# A minibinder against a bacterial methylated-DNA-protein-cysteine methyltransferase-like protein

The binder covers a mostly helical surface of this methyltransferase-like protein, where arginine-rich patches flank a stretch of small and hydrophobic residues. All structures and binding outcomes here are computed, with no experimental measurement behind them.

Target sequence: MDEFEAIYALVRTIPAGCVLSYGEVGDRVGARPRTVGRAMAHSAEEDQVPWHRVVGSDGTLRVARHSPVLAAEQRRRLEKEGIVFDSRGRVPISFFW

Starting binder, 80 residues: SSEEEDEKEDREFLEEVGKKLNPEERKLFLKIVEDEKKEIELLIAAGASERKIEEQYAFLMFIAERVIAFEIALKKRKKQ

Computed backbone of the complex, before any changes:
């Protein structure tokens, strides 16, 4: 199976209300975190990969460094799915699948 | 080495994303990529774990298309 395809398939299995880190996705498919990042960036919209469920291992929404608006959209999607952010704006470990 | 293979793959990926951009978009793309590369250099100098450095590379690759495409679209909507 193509490495990118394996990553997409795994990410699609993350339940709503759960997240994984880039490294955790990689661990489960046998890919390095940087390969996960490339795959997530390369995914087409028609693939409908739930990229918003992949976060930093410390629970941060890493997109906030460069796009506060995209970070707000990611947070909104996660909250709609049942995630409750802590006071520092991080996804608590209890939501990691 | 696998480190040299990684650098080649990263460079090729970023080049492919960047060549699809017009000059204004490419300028924003390169600034963001350089900012993230500087963060990686700081992590390395600080002795951060290999795992943490790899996750920062994962984010760098992620911004190459998805974040930058989103920000470019926002800037176009804010132009007159």
């Amino acid at each position: 199976m193509d490495e990118f395809e394996a990553i997409y398939a795994l990410v699609r299995t993350i339940p709503a209300g759960c997240v994984l880190s880039y490294g955790e996705v990689g661990d489960r498919v046998g890919a390095r975190p940087r390969t996960v990042g490339r795959a997530m960036a390369h995914s087409a919209e028609e693939d409908q990969v739930p990229w918003h469920r992949v976060v930093g291992s410390d629970g941060t929404l890493r997109v906030a460094r460069h796009s506060p608006v995209l970070a707000a959209e990611q947070r909104r999607r996660l909250e709609k799915e049942g995630i409750v952010f802590d006071s520092r704006g991080r996804v608590p470990i209890s939501f990691f699948w | 080495s696998s480190e040299e293979e990684d650098e080649k793959e990263d460079r090729e990926f970023l080049e492919e994303v960047g060549k699809k951009l017009n000059p204004e978009e490419r300028k924003l793309f390169l600034k963001i990529v350089e900012d993230e590369k500087k963060e990686i250099e700081l992590l390395i100098a600080a002795g951060a774990s290999e795992r943490k450095i790899e996750e920062q590379y994962a984010f760098l690759m992620f911004i190459a298309e998805r974040v930058i495409a989103f920000e470019i679209a926002l800037k176009k909507r804010k132009k007159q």

The binder's third helix lies across the target's Tyr22, Pro33, Gly37, Met40, Ala41 and Trp51, reaching as far as Val69 and Leu70. Its first helix faces the target's Arg32, Arg34 and Arg38, and its second meets Arg65 and His66. Every replacement is in the binder, and each trial starts from the best design so far.

## The arginine patches and the target's His66

Relative to the starting design, D6H is predicted to leave the association with the target about the same. The binder's Asp6 forms salt bridges with the target's Arg32 and Arg34, whereas histidine hydrogen-bonds to Arg32 and rests against it. The binder's Glu3 picks up both salt bridges, which may compensate. Asp6 stays.

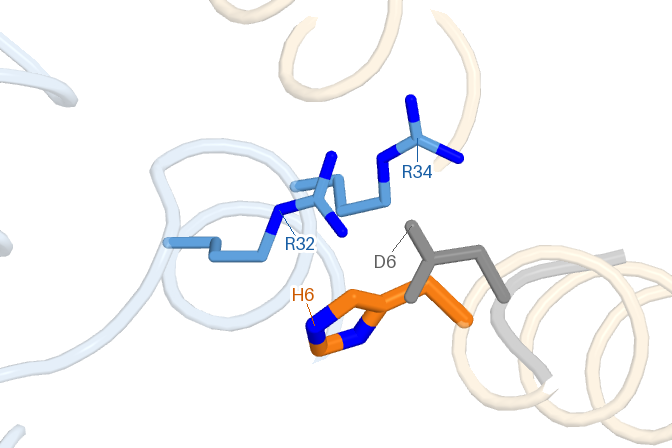
D6H beside the target's Arg32 and Arg34, with the old side chain gray, the new one orange and target residues blue. Each close-up shows one of several predicted models, with close polar atoms joined by dashes; the discussion ignores those that don't recur across predictions.

As far as predicted binding goes, F59N is neutral and is not kept. Phenylalanine and asparagine both lie against the target's Arg62, suggesting that this third-helix position does not need an aromatic ring.

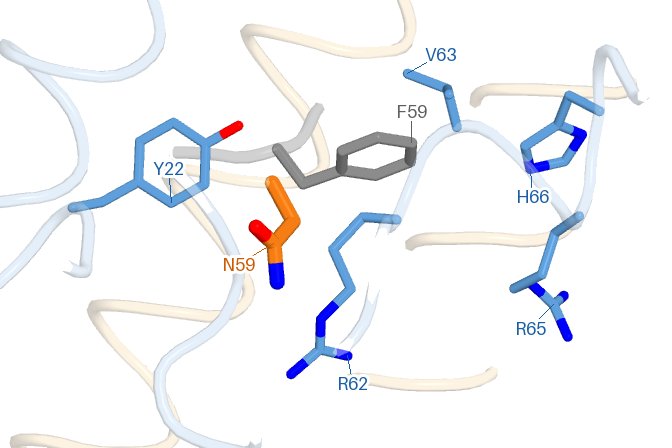
F59N with the target's Tyr22, Arg62 and His66.

The short version for F13L: likely no change in binding. In the first helix, leucine preserves phenylalanine's contact with the target's Arg38 and also reaches His42. Either hydrophobic side chain seems able to cover the arginine's carbon stem. Phe13 remains.

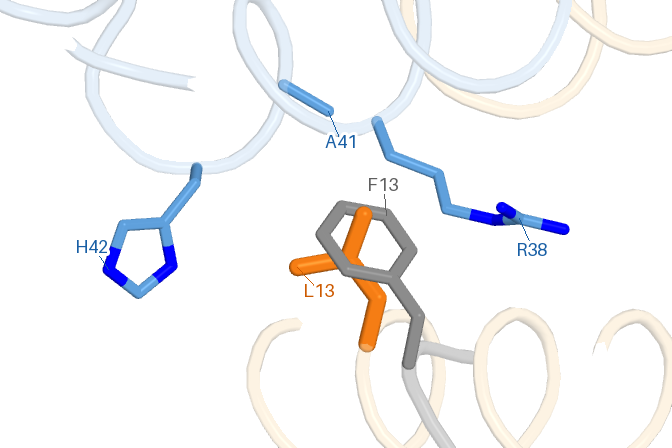
F13L with the target's Arg38, Ala41 and His42.

The likely effect of I63M is that binding gets stronger. The binder's Ile63 touches only the target's His66, while methionine extends to the target's Arg62 and Val63 as well. A longer, flexible, unbranched side chain probably fills this space better. Met63 is carried forward.

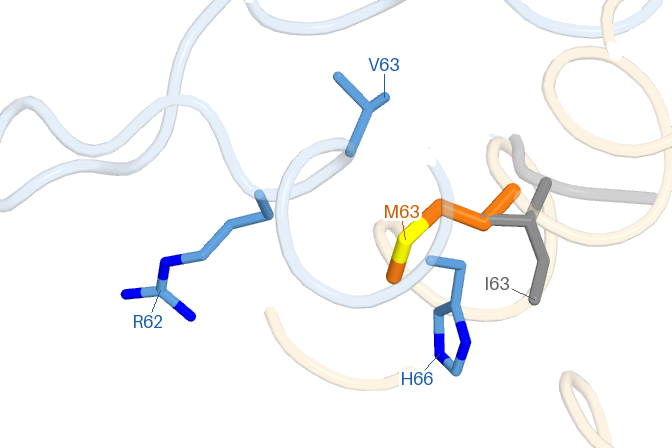
I63M among the target's Arg62, Val63 and His66.

## The outer edges and the surface around the target's Pro33

The E9L+E71V mutant is expected to bind less avidly than the best design so far. Leu9 gives up a salt bridge to the target's Arg38 and only grazes it. Late in the third helix, Val71 loses glutamate's hydrogen bond to the target's Ser67 and finds no lasting partner. This trial cannot separate the two losses, and neither replacement is kept.

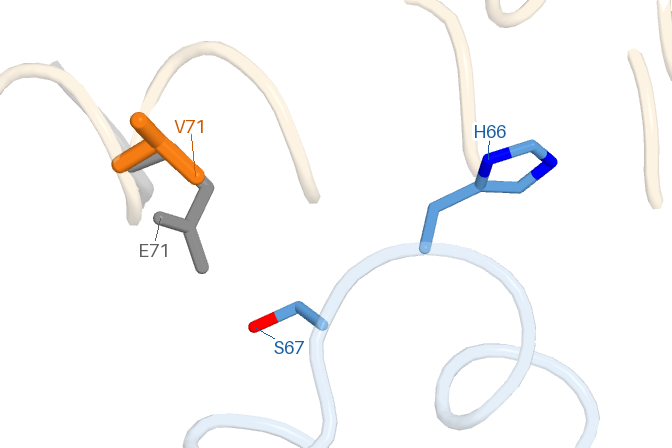
E71V near the target's His66 and Ser67.

Relative to the best design so far, E36Q+A58G greatly weakens the predicted association and is discarded. In the second helix, Glu36 forms a salt bridge with the target's Arg65 and a hydrogen bond with His66, but neutral glutamine hardly reaches either. Glycine removes the methyl group that the binder's Ala58 sets against the target's Tyr22 and Pro33, and it may also loosen the helix.

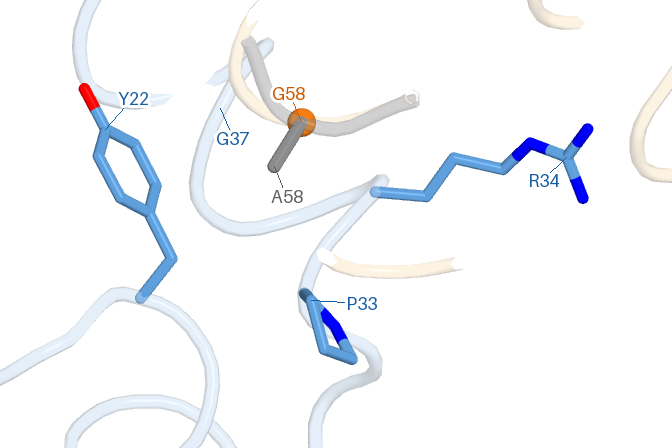
A58G opposite the target's Tyr22, Pro33, Arg34 and Gly37.

For predicted binding, E9Q+Y57F+A58F is strongly detrimental. Gln9 trades the salt bridge to the target's Arg38 for a hydrogen bond, and Phe57 lies on Arg34 as tyrosine does. Phe58 leaves the target's Pro33 and contacts Tyr22, Val36, Gly37 and Met40, while the binder's Glu55 loses the target's Ser57. The bulky ring may displace the helix despite its new contacts. The set is dropped.

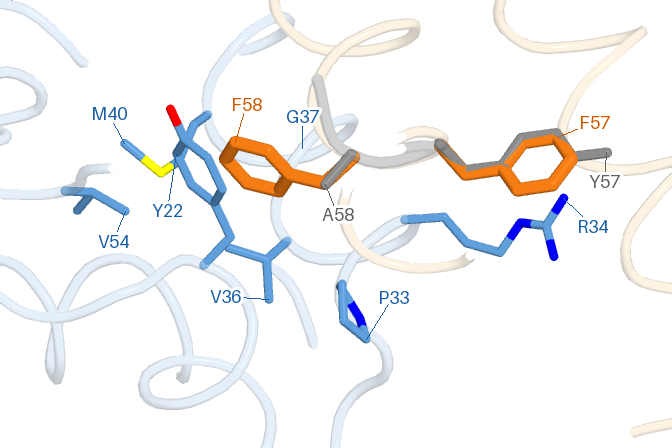
A58F+Y57F with the target's Tyr22, Pro33, Arg34, Val36, Gly37 and Met40.

## The middle and far end of the third helix

The short version for Q56M+M61S: likely worse binding, so neither is kept. Met56 rests on the target's Arg62, which glutamine only brushes. Ser61 still touches the target's Arg38, but the binder's neighboring Phe62 loses the target's Gly37. Shrinking Met61 may leave this surface less well covered, outweighing any gain from Met56.

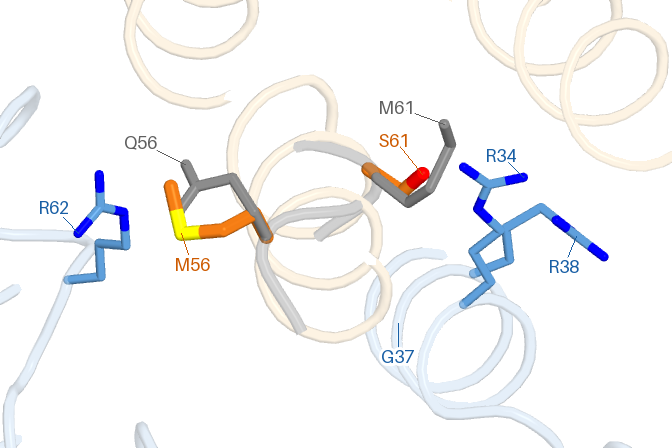
M61S+Q56M with the target's Gly37, Arg38 and Arg62.

The likely effect of Y57D+A58S+F62I is that binding gets much weaker, and the set is rejected. The original side chains cover the target's Arg34 (from Tyr57), Tyr22 and Pro33 (from Ala58), and Gly37, Met40, Ala41, Trp51 and Val63 (from Phe62). The mutant cannot be placed reliably on the target, so its contacts are unknown. Removing two rings and adding a hydroxyl at a nonpolar contact plausibly disrupts the central packing.

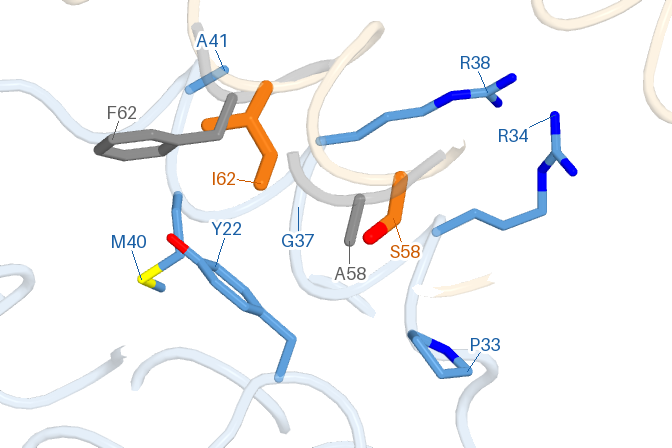
F62I+A58S with the target's Tyr22, Pro33, Gly37, Met40 and Ala41.

The F13D+F70Y mutant is predicted to bind less avidly than the best design so far. Asp13 replaces nonpolar contact with the target's Arg38 with a salt bridge. The binder's Phe70 covers the target's Val69 and Leu70, but tyrosine keeps only Leu70. The new charge pair apparently does not make up for the lost packing, and both phenylalanines stay.

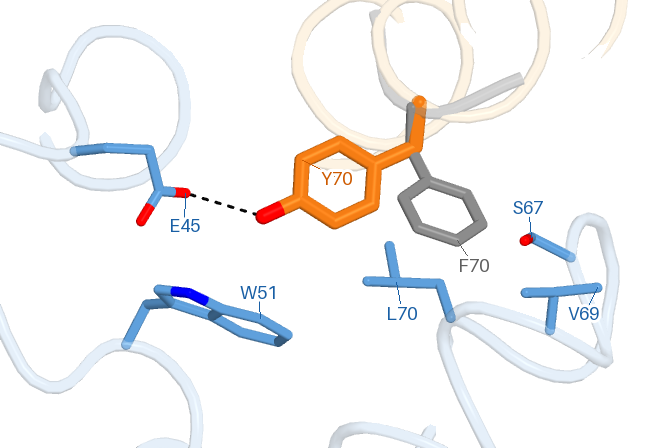
F70Y near the target's Trp51, Val69 and Leu70.

Relative to the best design so far, E65K+R66D weakens the modelled association and is set aside. The binder's position 65 touches the target's Ala41 with either charge. The binder's Arg66 hydrogen-bonds to the target's Met40 backbone and Ser43, pairs with Glu45 and lies against Trp51. Short, negative aspartate keeps none of these interactions, making it the likelier cause.

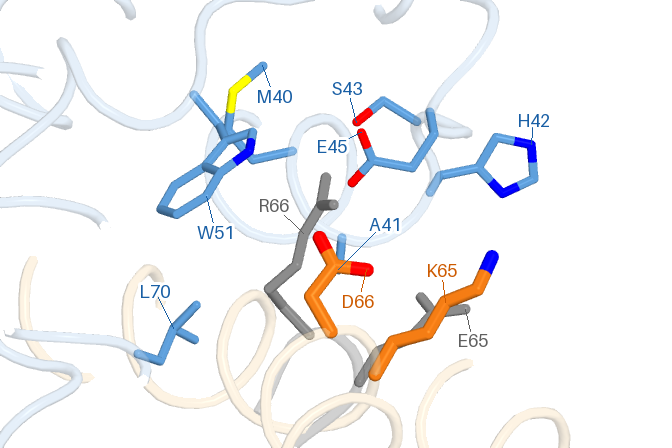
R66D+E65K with the target's Met40, Ala41, Ser43, Glu45 and Trp51.

## Around the target's Tyr22 and Arg32

As far as predicted binding goes, D6Q+F59Q is beneficial, and both are carried forward. Gln6 rests on the target's Arg32, and the binder's Glu3 takes over aspartate's salt bridge there. Gln59 retains phenylalanine's contacts with the target's Tyr22 and Arg62 but not Gly56. Meanwhile, the binder's Glu55 moves its backbone-directed hydrogen bond from the target's Ser57 to Gly23. The helix may settle better, though neither replacement can be credited alone.

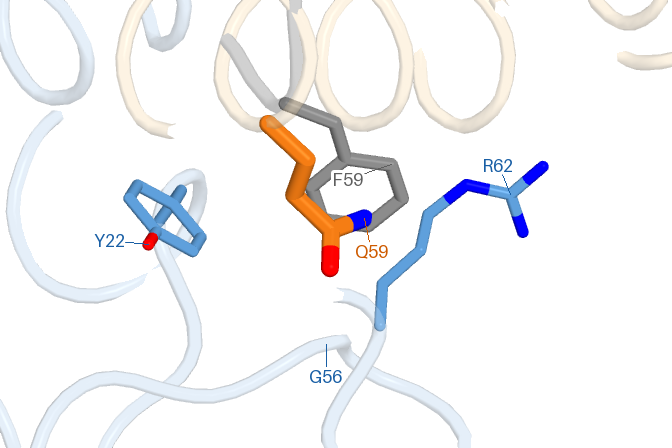
F59Q with the target's Tyr22, Gly56 and Arg62.

The short version for E9L+E50R+E54D: likely better binding, and all three are carried forward. Leu9 now sits against the target's Arg38 in place of a salt bridge, and the binder's Gln6 gains a hydrogen bond to that arginine. The binder's position 50 has no stable target contact before or after. Asp54 keeps glutamate's contacts with the target's Pro33 and Arg34 and adds a salt bridge to Arg32, so the shorter acid may suit this arginine pair. Leu9's acceptance here points toward E71V as the earlier liability, although the surrounding sequence differs.

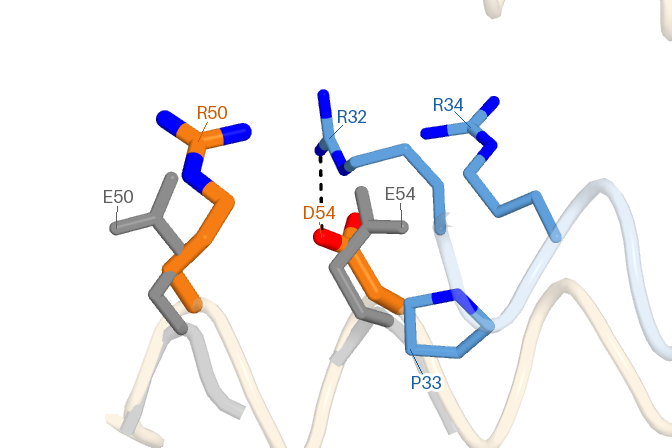
E54D+E50R with the target's Arg32, Pro33 and Arg34.

## The flanks of the third helix

The likely effect of L28I+Q56A+E65M is that binding gets weaker, so the set is dropped. Position 28 in the second helix has no steady contact with the target in either form, and Met65 touches the target's Ala41 as glutamate does. Ala56 loses glutamine's contact with the target's Arg62. The binder's Asp54 also loses its salt bridge to the target's Arg34, and its Arg66 loses the Met40 hydrogen bond, hinting at a wider shift.

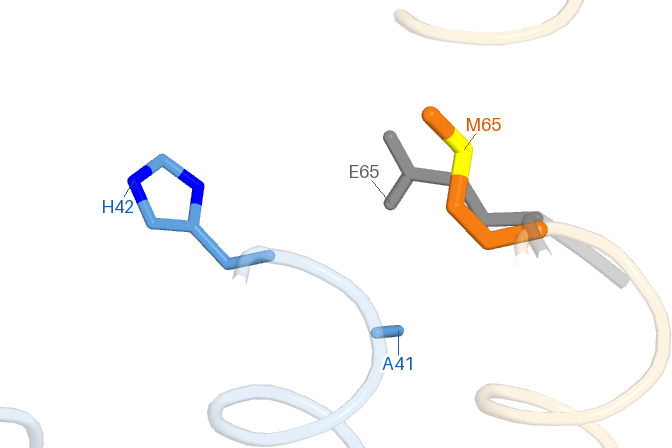
E65M beside the target's Ala41 and His42.

The A58V+Q59I mutant is expected to bind far less avidly than the best design so far and is not kept. Val58 adds the target's Gly37 to alanine's contacts, and Ile59 meets the target's Tyr22 and Arg62 as glutamine does. However, salt bridges from the binder's Glu36 to Arg62 and from its Asp54 to Arg32 disappear. Adjacent beta-branched residues may strain the helix or crowd a close fit.

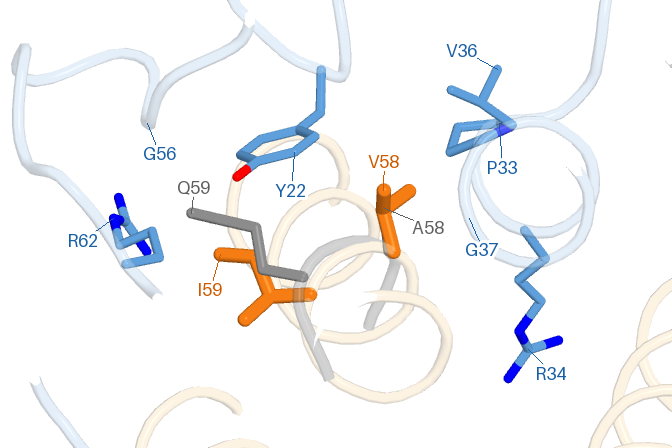
A58V+Q59I with the target's Tyr22, Pro33, Gly37 and Arg62.

Relative to the best design so far, R51K+F70D sharply weakens the predicted association and is discarded. The binder's Arg51 lies on the target's Gly23 and forms a salt bridge with Asp27, while lysine holds neither despite its like charge. Asp70 puts a charge where phenylalanine covers the target's Val69 and Leu70, and it scarcely meets Leu70. Both ends of the third helix thus lose contacts.

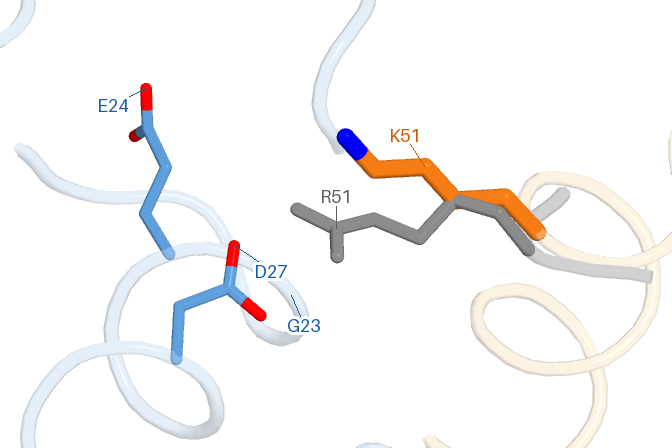
R51K near the target's Gly23, Glu24 and Asp27.

## What the target's surface favors

The best design overall carries D6Q+E9L+E50R+E54D+F59Q+I63M. It is predicted to bind far better than the start, with a confidently modelled interface.

Final binder: SSEEEQEKLDREFLEEVGKKLNPEERKLFLKIVEDEKKEIELLIAAGASRRKIDEQYAQLMFMAERVIAFEIALKKRKKQ

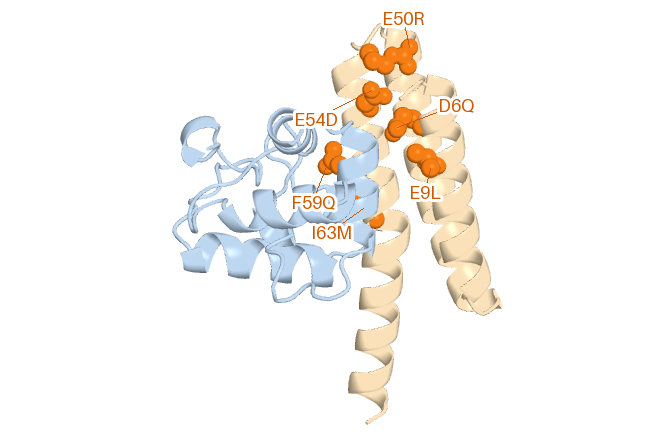
The final complex, with the target pale blue, the binder pale orange and side chains that differ from the start as orange spheres.

The predictions favor a closely seated third helix. The binder's Ala58 fits against the target's Tyr22 and Pro33, Phe62 covers Met40, Ala41 and Trp51, and Phe70 covers Val69 and Leu70. Methionine at binder position 63, reaching the target's Arg62, Val63 and His66, is the only gain isolated to one replacement. Position 59 accepts a polar amide.

Around that center, the predictions favor acids at binder positions 36 and 54 facing target arginines, Glu71 bonding to the target's Ser67, and arginines at 51 and 66 reaching the target's Asp27 and Ser43. The first helix is more forgiving: positions 6 and 9 can give up their charges, and position 13 takes phenylalanine or leucine.

The predictions disfavor changing Ala58, shrinking Met61 or Phe62, adding polarity at binder position 70, and replacing Arg51 or Arg66. These cautions all come from combined replacements, so each position's share remains uncertain.